Side-chain swaps in a minibinder against PriB

The surface that the binder covered on PriB, a replication restart protein from Shewanella baltica, consisted of several strands and two loops. One part was largely nonpolar and centred on a phenylalanine and a proline, while the other was rich in glutamine, glycine and arginine. All structures and effects described here came from structure prediction, and binding was never measured.

Target sequence: MTTNNLVLSGTITRSRRFKSPAGIAHSVIMLEHKSQRYEADMLRNVYVQIQVILSGPRFESVAEDLKAGVEVQVQGFMTLQQGRNGQNRLVIHAENVELKT

Starting sequence of the 92-residue helical minibinder: YRRLSERERRFFRRAAERLLRIARRKGRLTPEVEAALEEFARNGDLEALLRYFRSAFPPDYSEEELREFFKLVERENDFDALQLFLDEFENQ

This is the structural model for those sequences.
């Protein structure tokens, strides 16, 4: 098994929920992360917008709280997802989510 | 009437090929199923996709739930949701 694990915190800018025909609940959020990091002795501004997908019953209790403006930390794995317009984008499939106060 | 971009055509063709492989693997491939997938690949018509599921996998999903879901996908232009459903379907 190879390693694919990411932890990212940020503010939810958009969210939506749906249930698939098989009855599986999904939450899809857009996570906005802003930070600063040192890199080669320089201060770099870091900005990320990335879609996070939270699927299945383990996220049902938290789904109502995943609203725009809420700060969260997600842990999961990354994959490319192809959209209808043909553009691939990187997404996170969540394995854990933690709301921040 | 909207024209499909080359990338949109690729998306539907790829999804149709994926669904064809699933039907073939499960022994559910028929001329009716092939025709439905051919139409879906050509124009992204979700009614054609409904015919695929109805014809090839009728006990697995209710037609009402599939239709409501596909209406949601079309109304909201939410093909990411469609992709997530197809992922579920392929892995079951």
């Amino acid at each position: 098994m190879t390693t694919n694990n990411l932890v990212l915190s940020g503010t939810i800018t958009r969210s939506r929920r749906f249930k698939s025909p098989a009855g599986i609940a999904h939450s899809v959020i857009m996570l906005e992360h802003k930070s600063q990091r040192y890199e080669a002795d320089m201060l770099r501004n870091v900005y990320v917008q990335i879609q996070v997908i939270l699927s299945g019953p383990r996220f049902e209790s938290v789904a109502e709280d995943l609203k725009a403006g809420v700060e969260v930390q997600v842990q999961g794995f990354m994959t490319l997802q192809q959209g209808r317009n043909g553009q691939n984008r990187l997404v996170i499939h969540a394995e854990n989510v933690e709301l921040k106060t | 009437y909207r024209r499909l971009s080359e990338r949109e055509r690729r998306f539907f063709r790829r999804a149709a090929e994926r669904l064809l492989r699933i039907a073939r693997r499960k022994g559910r491939l028929t001329p009716e199923v092939e025709a439905a997938l051919e139409e879906f690949a050509r124009n992204g018509d979700l009614e054609a996709l409904l015919r695929y599921f109805r014809s090839a996998f009728p006990p697995d999903y209710s037609e009402e739930e599939l239709r409501e879901f596909f209406k949601l996908v079309e109304r909201e232009n939410d093909f990411d949701a469609l992709q997530l459903f197809l992922d579920e379907f392929e892995n079951q």

At the outset, binder helices 4 and 5 lay over target Phe18 and Pro21, and helix 1 ran beside target Gln82 to Gly86. Binder Asp78 and Asp80 formed salt bridges with target arginines. Each step applied one or more swaps to the current lead, the best binder up to that point.

The first step, R7D, reversed the charge of a helix 1 arginine that rested against target Asn85 and Gly86. The variant scored slightly above the starting design and became the current lead. The aspartate touched the same residues, so the gain may have reflected a better charge match with this arginine-rich region.

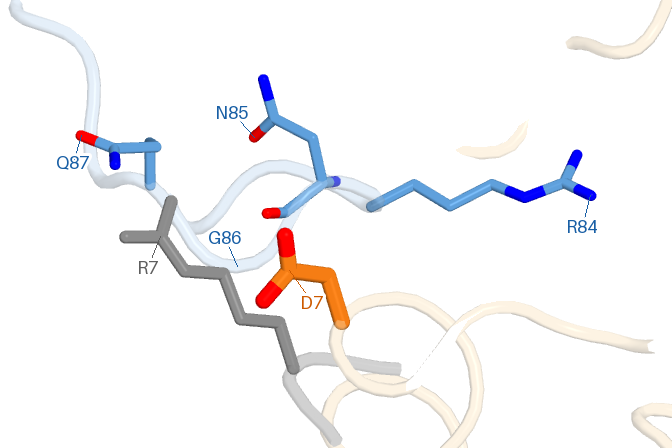
R7D beside target Arg84, Asn85, Gly86 and Gln87, with the old side chain in gray, the new one in orange and target residues in blue. Only one of the repeated predictions is pictured each time, with dashes for its possible hydrogen bonds; the text counts only contacts that most of the models share.

Next came E65A/N77G. In binder helix 4, Glu65 grazed target Pro21, and in the following loop Asn77 hydrogen-bonded to target Arg84. Predicted affinity was essentially unchanged, and the pair was set aside. Ala65 settled against the proline and Gly77 bonded to the arginine through its backbone, but binder Glu8 lost its salt bridge to that arginine, so gains and losses may have cancelled.

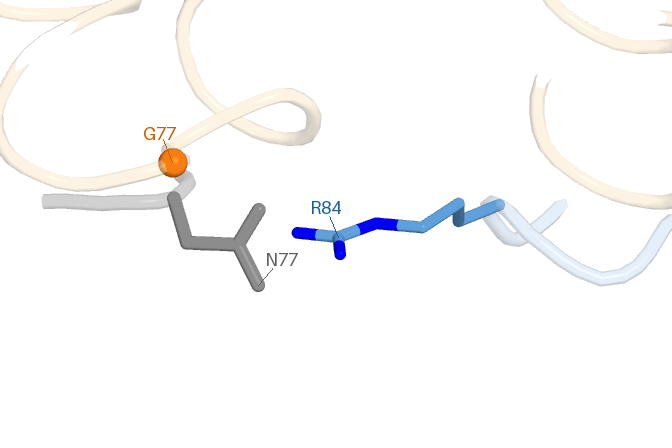
N77G shown with target Arg84.

A36L enlarged a helix 2 residue that had no stable contact with PriB. It scored level with the current lead and was not kept. The leucine also stayed clear of the target, and the packing gained elsewhere by binder Glu65 and Leu72 brought no evident benefit.

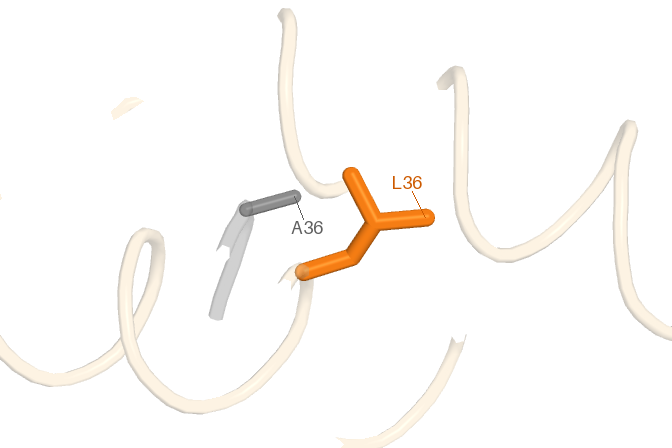
A36L, with no target residue near enough to be drawn.

The fourth step combined N43Y/L72M/Q83V/E90D. Binder Leu72, in helix 4, only brushed target Phe18, as Gln83 in helix 5 did target Gln82; Asn43 and Glu90 lay outside the interface. The combination was expected to enhance affinity, and all four swaps were carried forward. Met72 now packed against target Phe18 and Val83 against target Gln81 and Gln82. Helix 1 also gained hydrogen bonds to target Gln82 and Gly86, while losing the Glu8 salt bridge. A flexible methionine fitting an aromatic ring and a compact valine fitting the glutamines were plausible contributors, although neither was introduced alone.

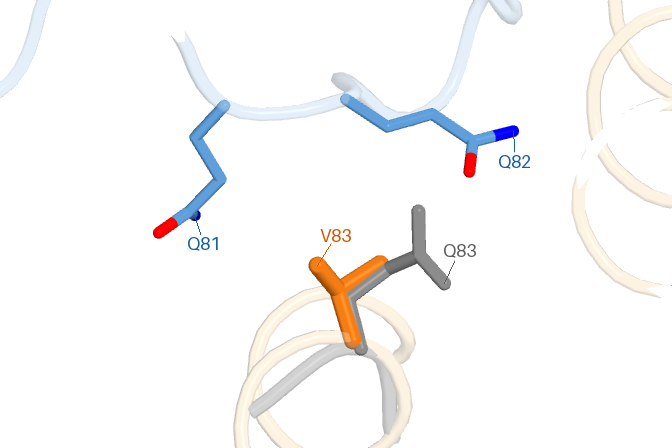
Q83V beside target Gln81 and Gln82.

F11Y/Y43N restored the asparagine at noncontacting position 43 and added a hydroxyl to Phe11 in helix 1, which lay across target Gln82, Gly83 and Arg84 and made a backbone hydrogen bond to the first of them. No real change in affinity was predicted, and the current lead stood. Tyr11 retained only the packing on Gln82, a loss perhaps offset by the return of the salt bridge from binder Glu8 to target Arg84.

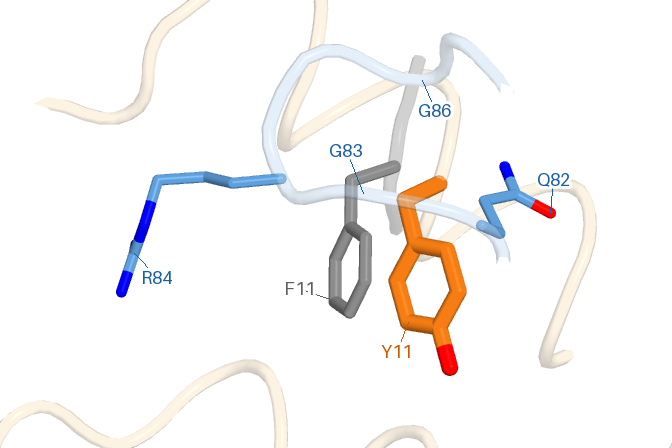
F11Y with target Gln82, Gly83, Arg84 and Gly86.

In A15Q/N77H, the helix 1 alanine had been in marginal contact with target Gln82, and the loop asparagine had made a backbone hydrogen bond to target Arg84. The variant scored about the same as the current lead and was dropped. Gln15 gained a hydrogen bond to target Gln82 while His77 scarcely reached the arginine, apparently trading one polar contact for another.

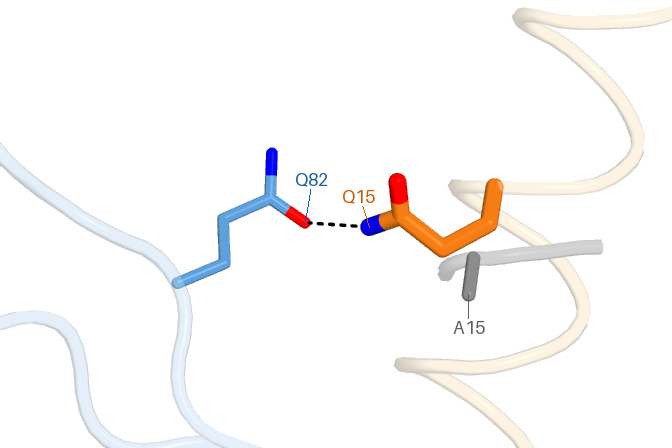
A15Q next to target Gln82.

R54K/E76D made charge-preserving swaps in helices 3 and 4, where neither residue consistently touched PriB. Expected affinity stayed where it was, and neither swap was retained. Both new residues also lacked stable target contacts, which probably explained the indifference.

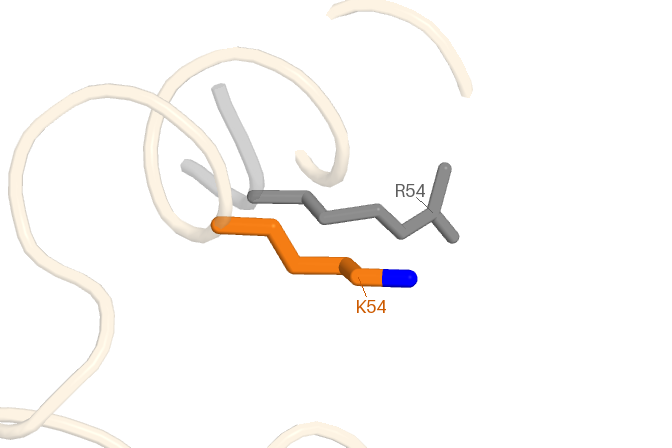
R54K, with no target residue close enough to appear.

The eighth step applied E65A/N77G again, now with binder Glu65 skimming target Pro21 and Asn77 already making a backbone hydrogen bond to target Arg84. The pair scored slightly above the current lead and was adopted. Ala65 packed against the proline, and Gly77 preserved the hydrogen bond. A methyl group may have suited the nonpolar ring better than a carboxylate did, but the earlier neutral result suggested that any benefit was small and depended on the rest of the binder.

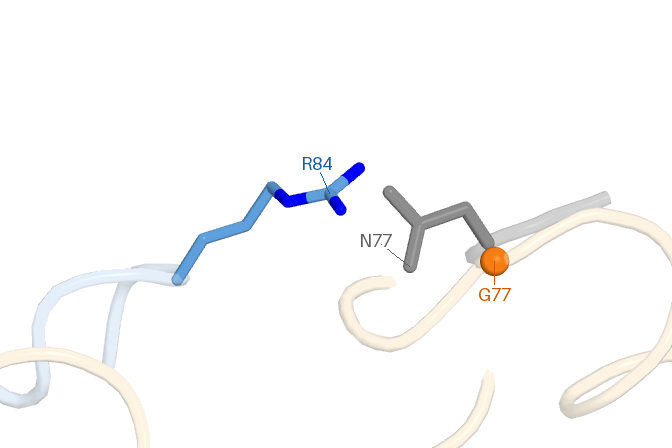
N77G alongside target Arg84.

R10Y placed an aromatic ring in helix 1, where the arginine had leaned on target Gly86. The result was a near tie with the current lead, so Arg10 stayed. Tyrosine covered the same glycine, suggesting that this contact did not require a positive charge.

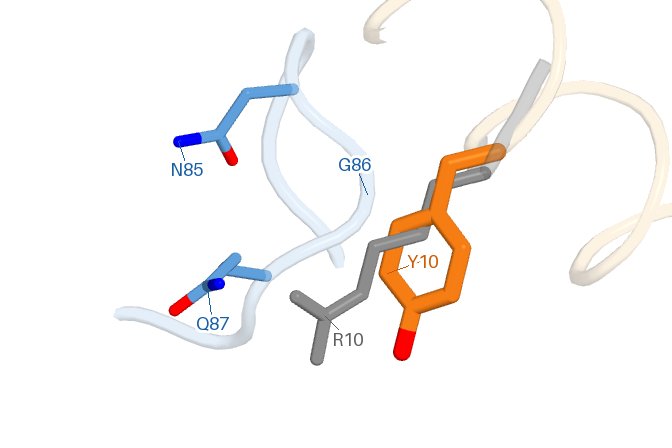
R10Y near target Asn85, Gly86 and Gln87.

R3P/F79Y altered Arg3, in the binder's opening loop and away from the interface, and Phe79, a helix 5 residue in glancing contact with target Arg84. These swaps were expected to enhance affinity slightly, and both entered the current lead. Neither new residue held a target contact, and binder Gly77 lost its hydrogen bond to target Arg84. The contacts therefore did not explain the gain.

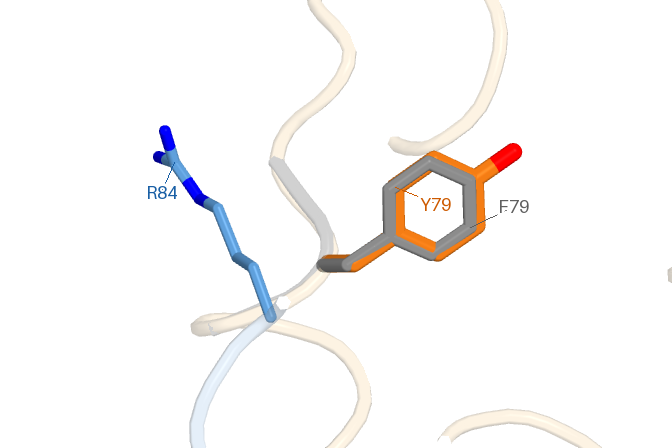
F79Y shown with target Arg84.

A81K put a long, charged side chain in place of the helix 5 alanine that sat against target Phe18. It scored far below the current lead and was rejected. The binder could no longer be placed reliably on PriB, so no new contacts could be assigned. Most likely the lysine did not fit the space beside the aromatic ring, where burying its charge would also have been costly.

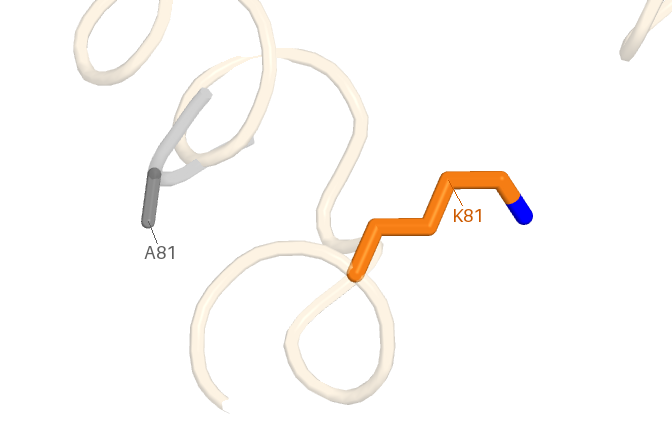
A81K, with the old binder overlaid on the new pose and no target residue near enough to be drawn.

The twelfth step was A15Y/Y61F/L66V/E88L. Binder Ala15 lightly touched target Gln82, while Tyr61 in a loop and Leu66 in helix 4 both met target Pro21. Glu88, in helix 5, hydrogen-bonded to target Ser20 and His26 and rested on target Ile24. The set was expected to reduce affinity sharply and was discarded. The binder shifted on the target: Leu88 lay against target Phe18 and His26, Val66 kept the proline contact, Phe61 nearly lost it, and Tyr15 found no partner. Leucine cannot replace the glutamate's hydrogen bonds, which offered one likely cause, though the four effects could not be separated.

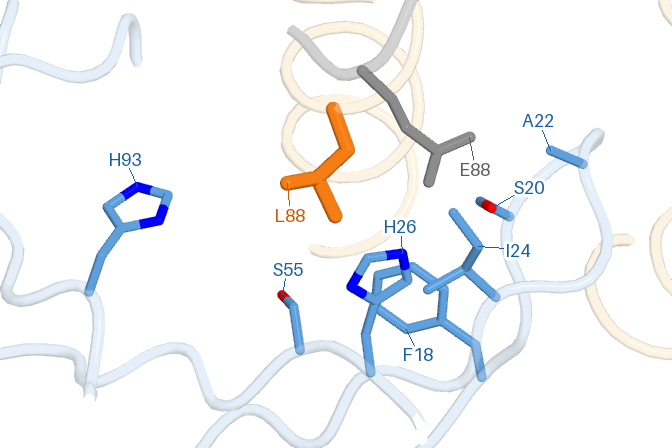
E88L among target residues including Phe18, Ser20, Ile24 and His26.

L50F/Y52F changed two helix 3 residues, neither of which engaged PriB. The design scored on a par with the current lead and was not taken further. Both phenylalanines remained off the interface, consistent with this helix having little direct part in recognition.

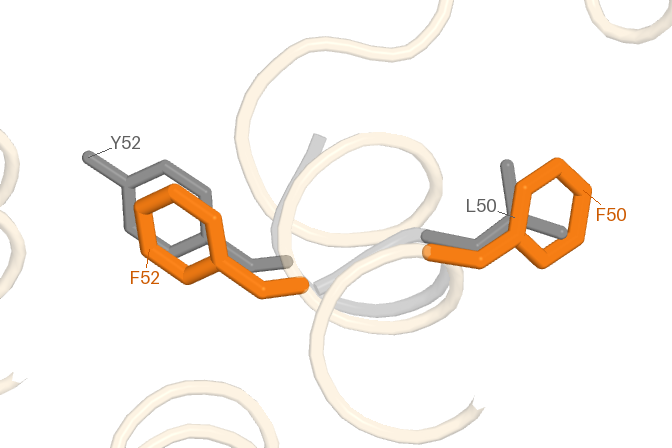
L50F/Y52F, with no target residue within drawing range.

D7E/V83Q lengthened the helix 1 aspartate beside target Asn85 and restored glutamine where valine had packed against target Gln81 and Gln82. Predicted affinity hardly moved, leaving the current lead in place. Glu7 reached target Gly86 as well as Asn85, whereas Gln83 lost most of the valine's contact. Renewed contacts from binder Glu8 and Phe12 to target Arg84 may have compensated.

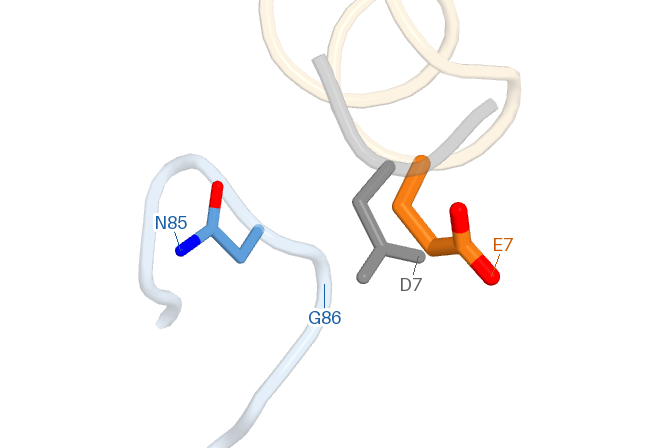
D7E beside target Asn85 and Gly86, with the old binder overlaid on the new pose.

D7K/F11H/A15T/D80W changed three helix 1 residues lying along target Gln82 to Asn85, together with Asp80 in helix 5, which formed salt bridges with target Arg16, Arg84 and Arg89. A large reduction in affinity was expected, and none of the swaps was kept. Trp80 spread over target Gln81 to Gly83, Gln87 and Arg89 but made no salt bridges. Lys7 still touched target Asn85, His11 hydrogen-bonded to the backbone of target Gly83, and Thr15 had no stable contact. Removing negative charge from an arginine-rich site was a likely cause, although no single swap could be blamed.

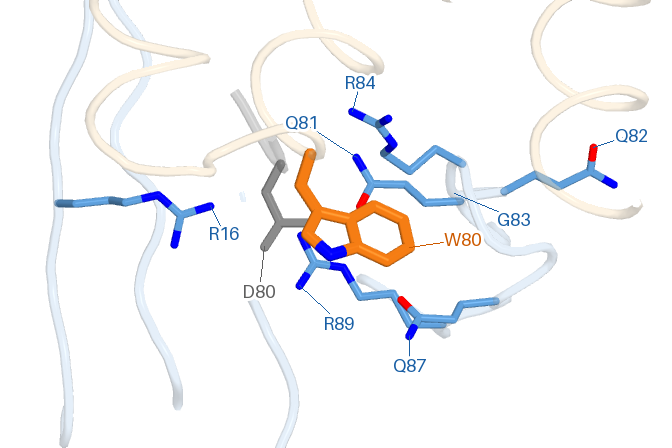
D80W among target residues including Arg16, Gln81, Gln82, Arg84 and Arg89.

F11Q/A81V replaced the binder ring covering target Gln82 to Arg84 and the alanine facing target Phe18. This variant scored far below the current lead and was abandoned. Its position on PriB was too uncertain for contacts to be read. Crowding by the branched valine would have agreed with the lysine result at position 81, but loss of the ring at position 11 could also have contributed.

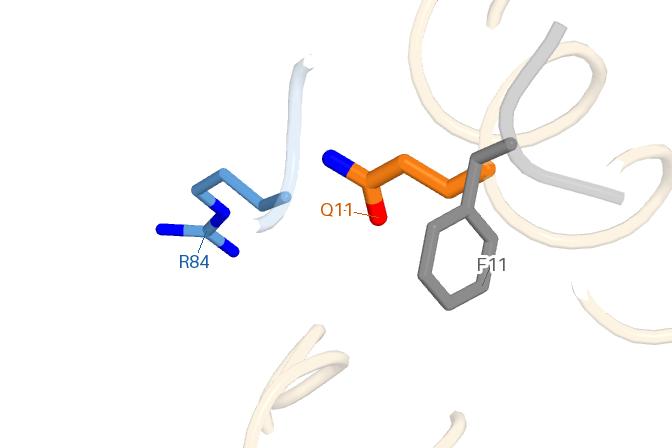
F11Q near target Arg84, with the old binder overlaid on the new pose.

D7L/A65Q/L66W/F69W altered the aspartate next to target Asn85 and three helix 4 residues around target Pro21, of which Phe69 also touched target Phe18 and Ser20. Together the swaps were expected to reduce affinity greatly, and the current lead was retained. Leu7 kept the asparagine contact and both tryptophans met the proline, but Trp69 no longer reached target Phe18 and Gln65 only grazed the proline. Helix 1 also lost some packing. The larger side chains may have overfilled a closely fitted patch, though their separate effects remained unknown.

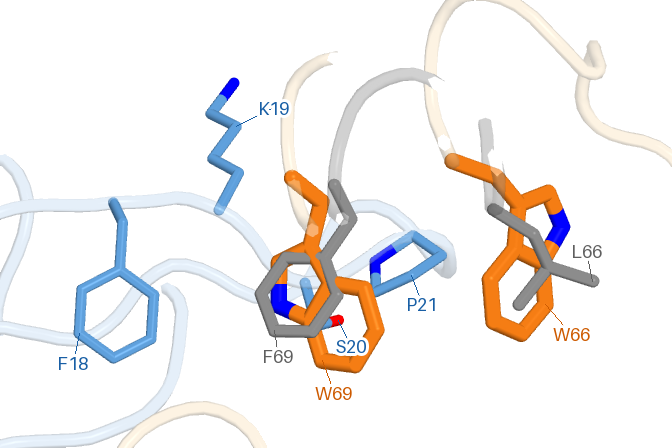
L66W/F69W with target Phe18, Lys19, Ser20 and Pro21.

The best design overall was the one from the tenth step, carrying R3P/R7D/N43Y/E65A/L72M/N77G/F79Y/Q83V/E90D. It scored far above the starting design, and its interface was predicted with moderate confidence.

Final sequence: YRPLSEDERRFFRRAAERLLRIARRKGRLTPEVEAALEEFARYGDLEALLRYFRSAFPPDYSEEALREFFKMVEREGDYDALVLFLDEFDNQ

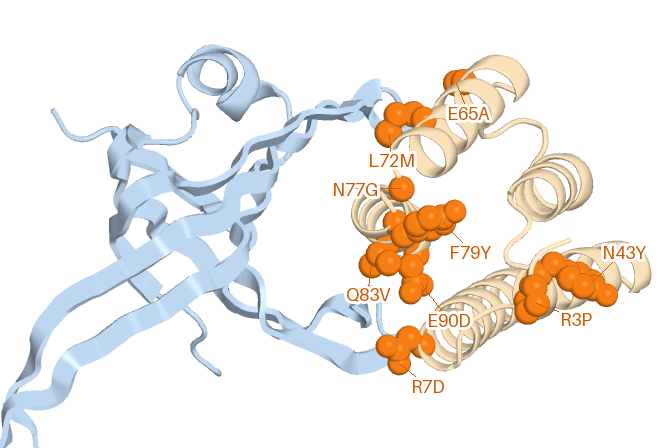
The whole final complex, with the target in pale blue, the binder in pale orange and side chains that differ from the start as orange spheres.

Taken together, the predictions favored a close nonpolar fit around target Phe18 and Pro21. Binder Phe69 spanned both, with Met72, Ala81 and Leu84 on the phenylalanine and Tyr61, Ala65, Leu66 and Phe85 on the proline. They also favored acidic side chains at binder positions 78 and 80, facing the target arginines, and a hydrogen-bonding glutamate at 88, facing target Ser20 and His26. Along target Gln81 to Gly86, binder Asp7, Arg10, Phe11, Arg14 and Val83 completed the interface. This region was more permissive, accepting either acid at 7, arginine or tyrosine at 10, phenylalanine or tyrosine at 11, and valine or glutamine at 83. Swaps away from the interface generally mattered little.

The clearest thing to avoid was a large, charged residue at binder position 81, where the predictions favored alanine. On the less direct evidence of combined swaps, they also argued against nonpolar replacements for Asp80 or Glu88, and against bulkier side chains on helix 4 around target Pro21.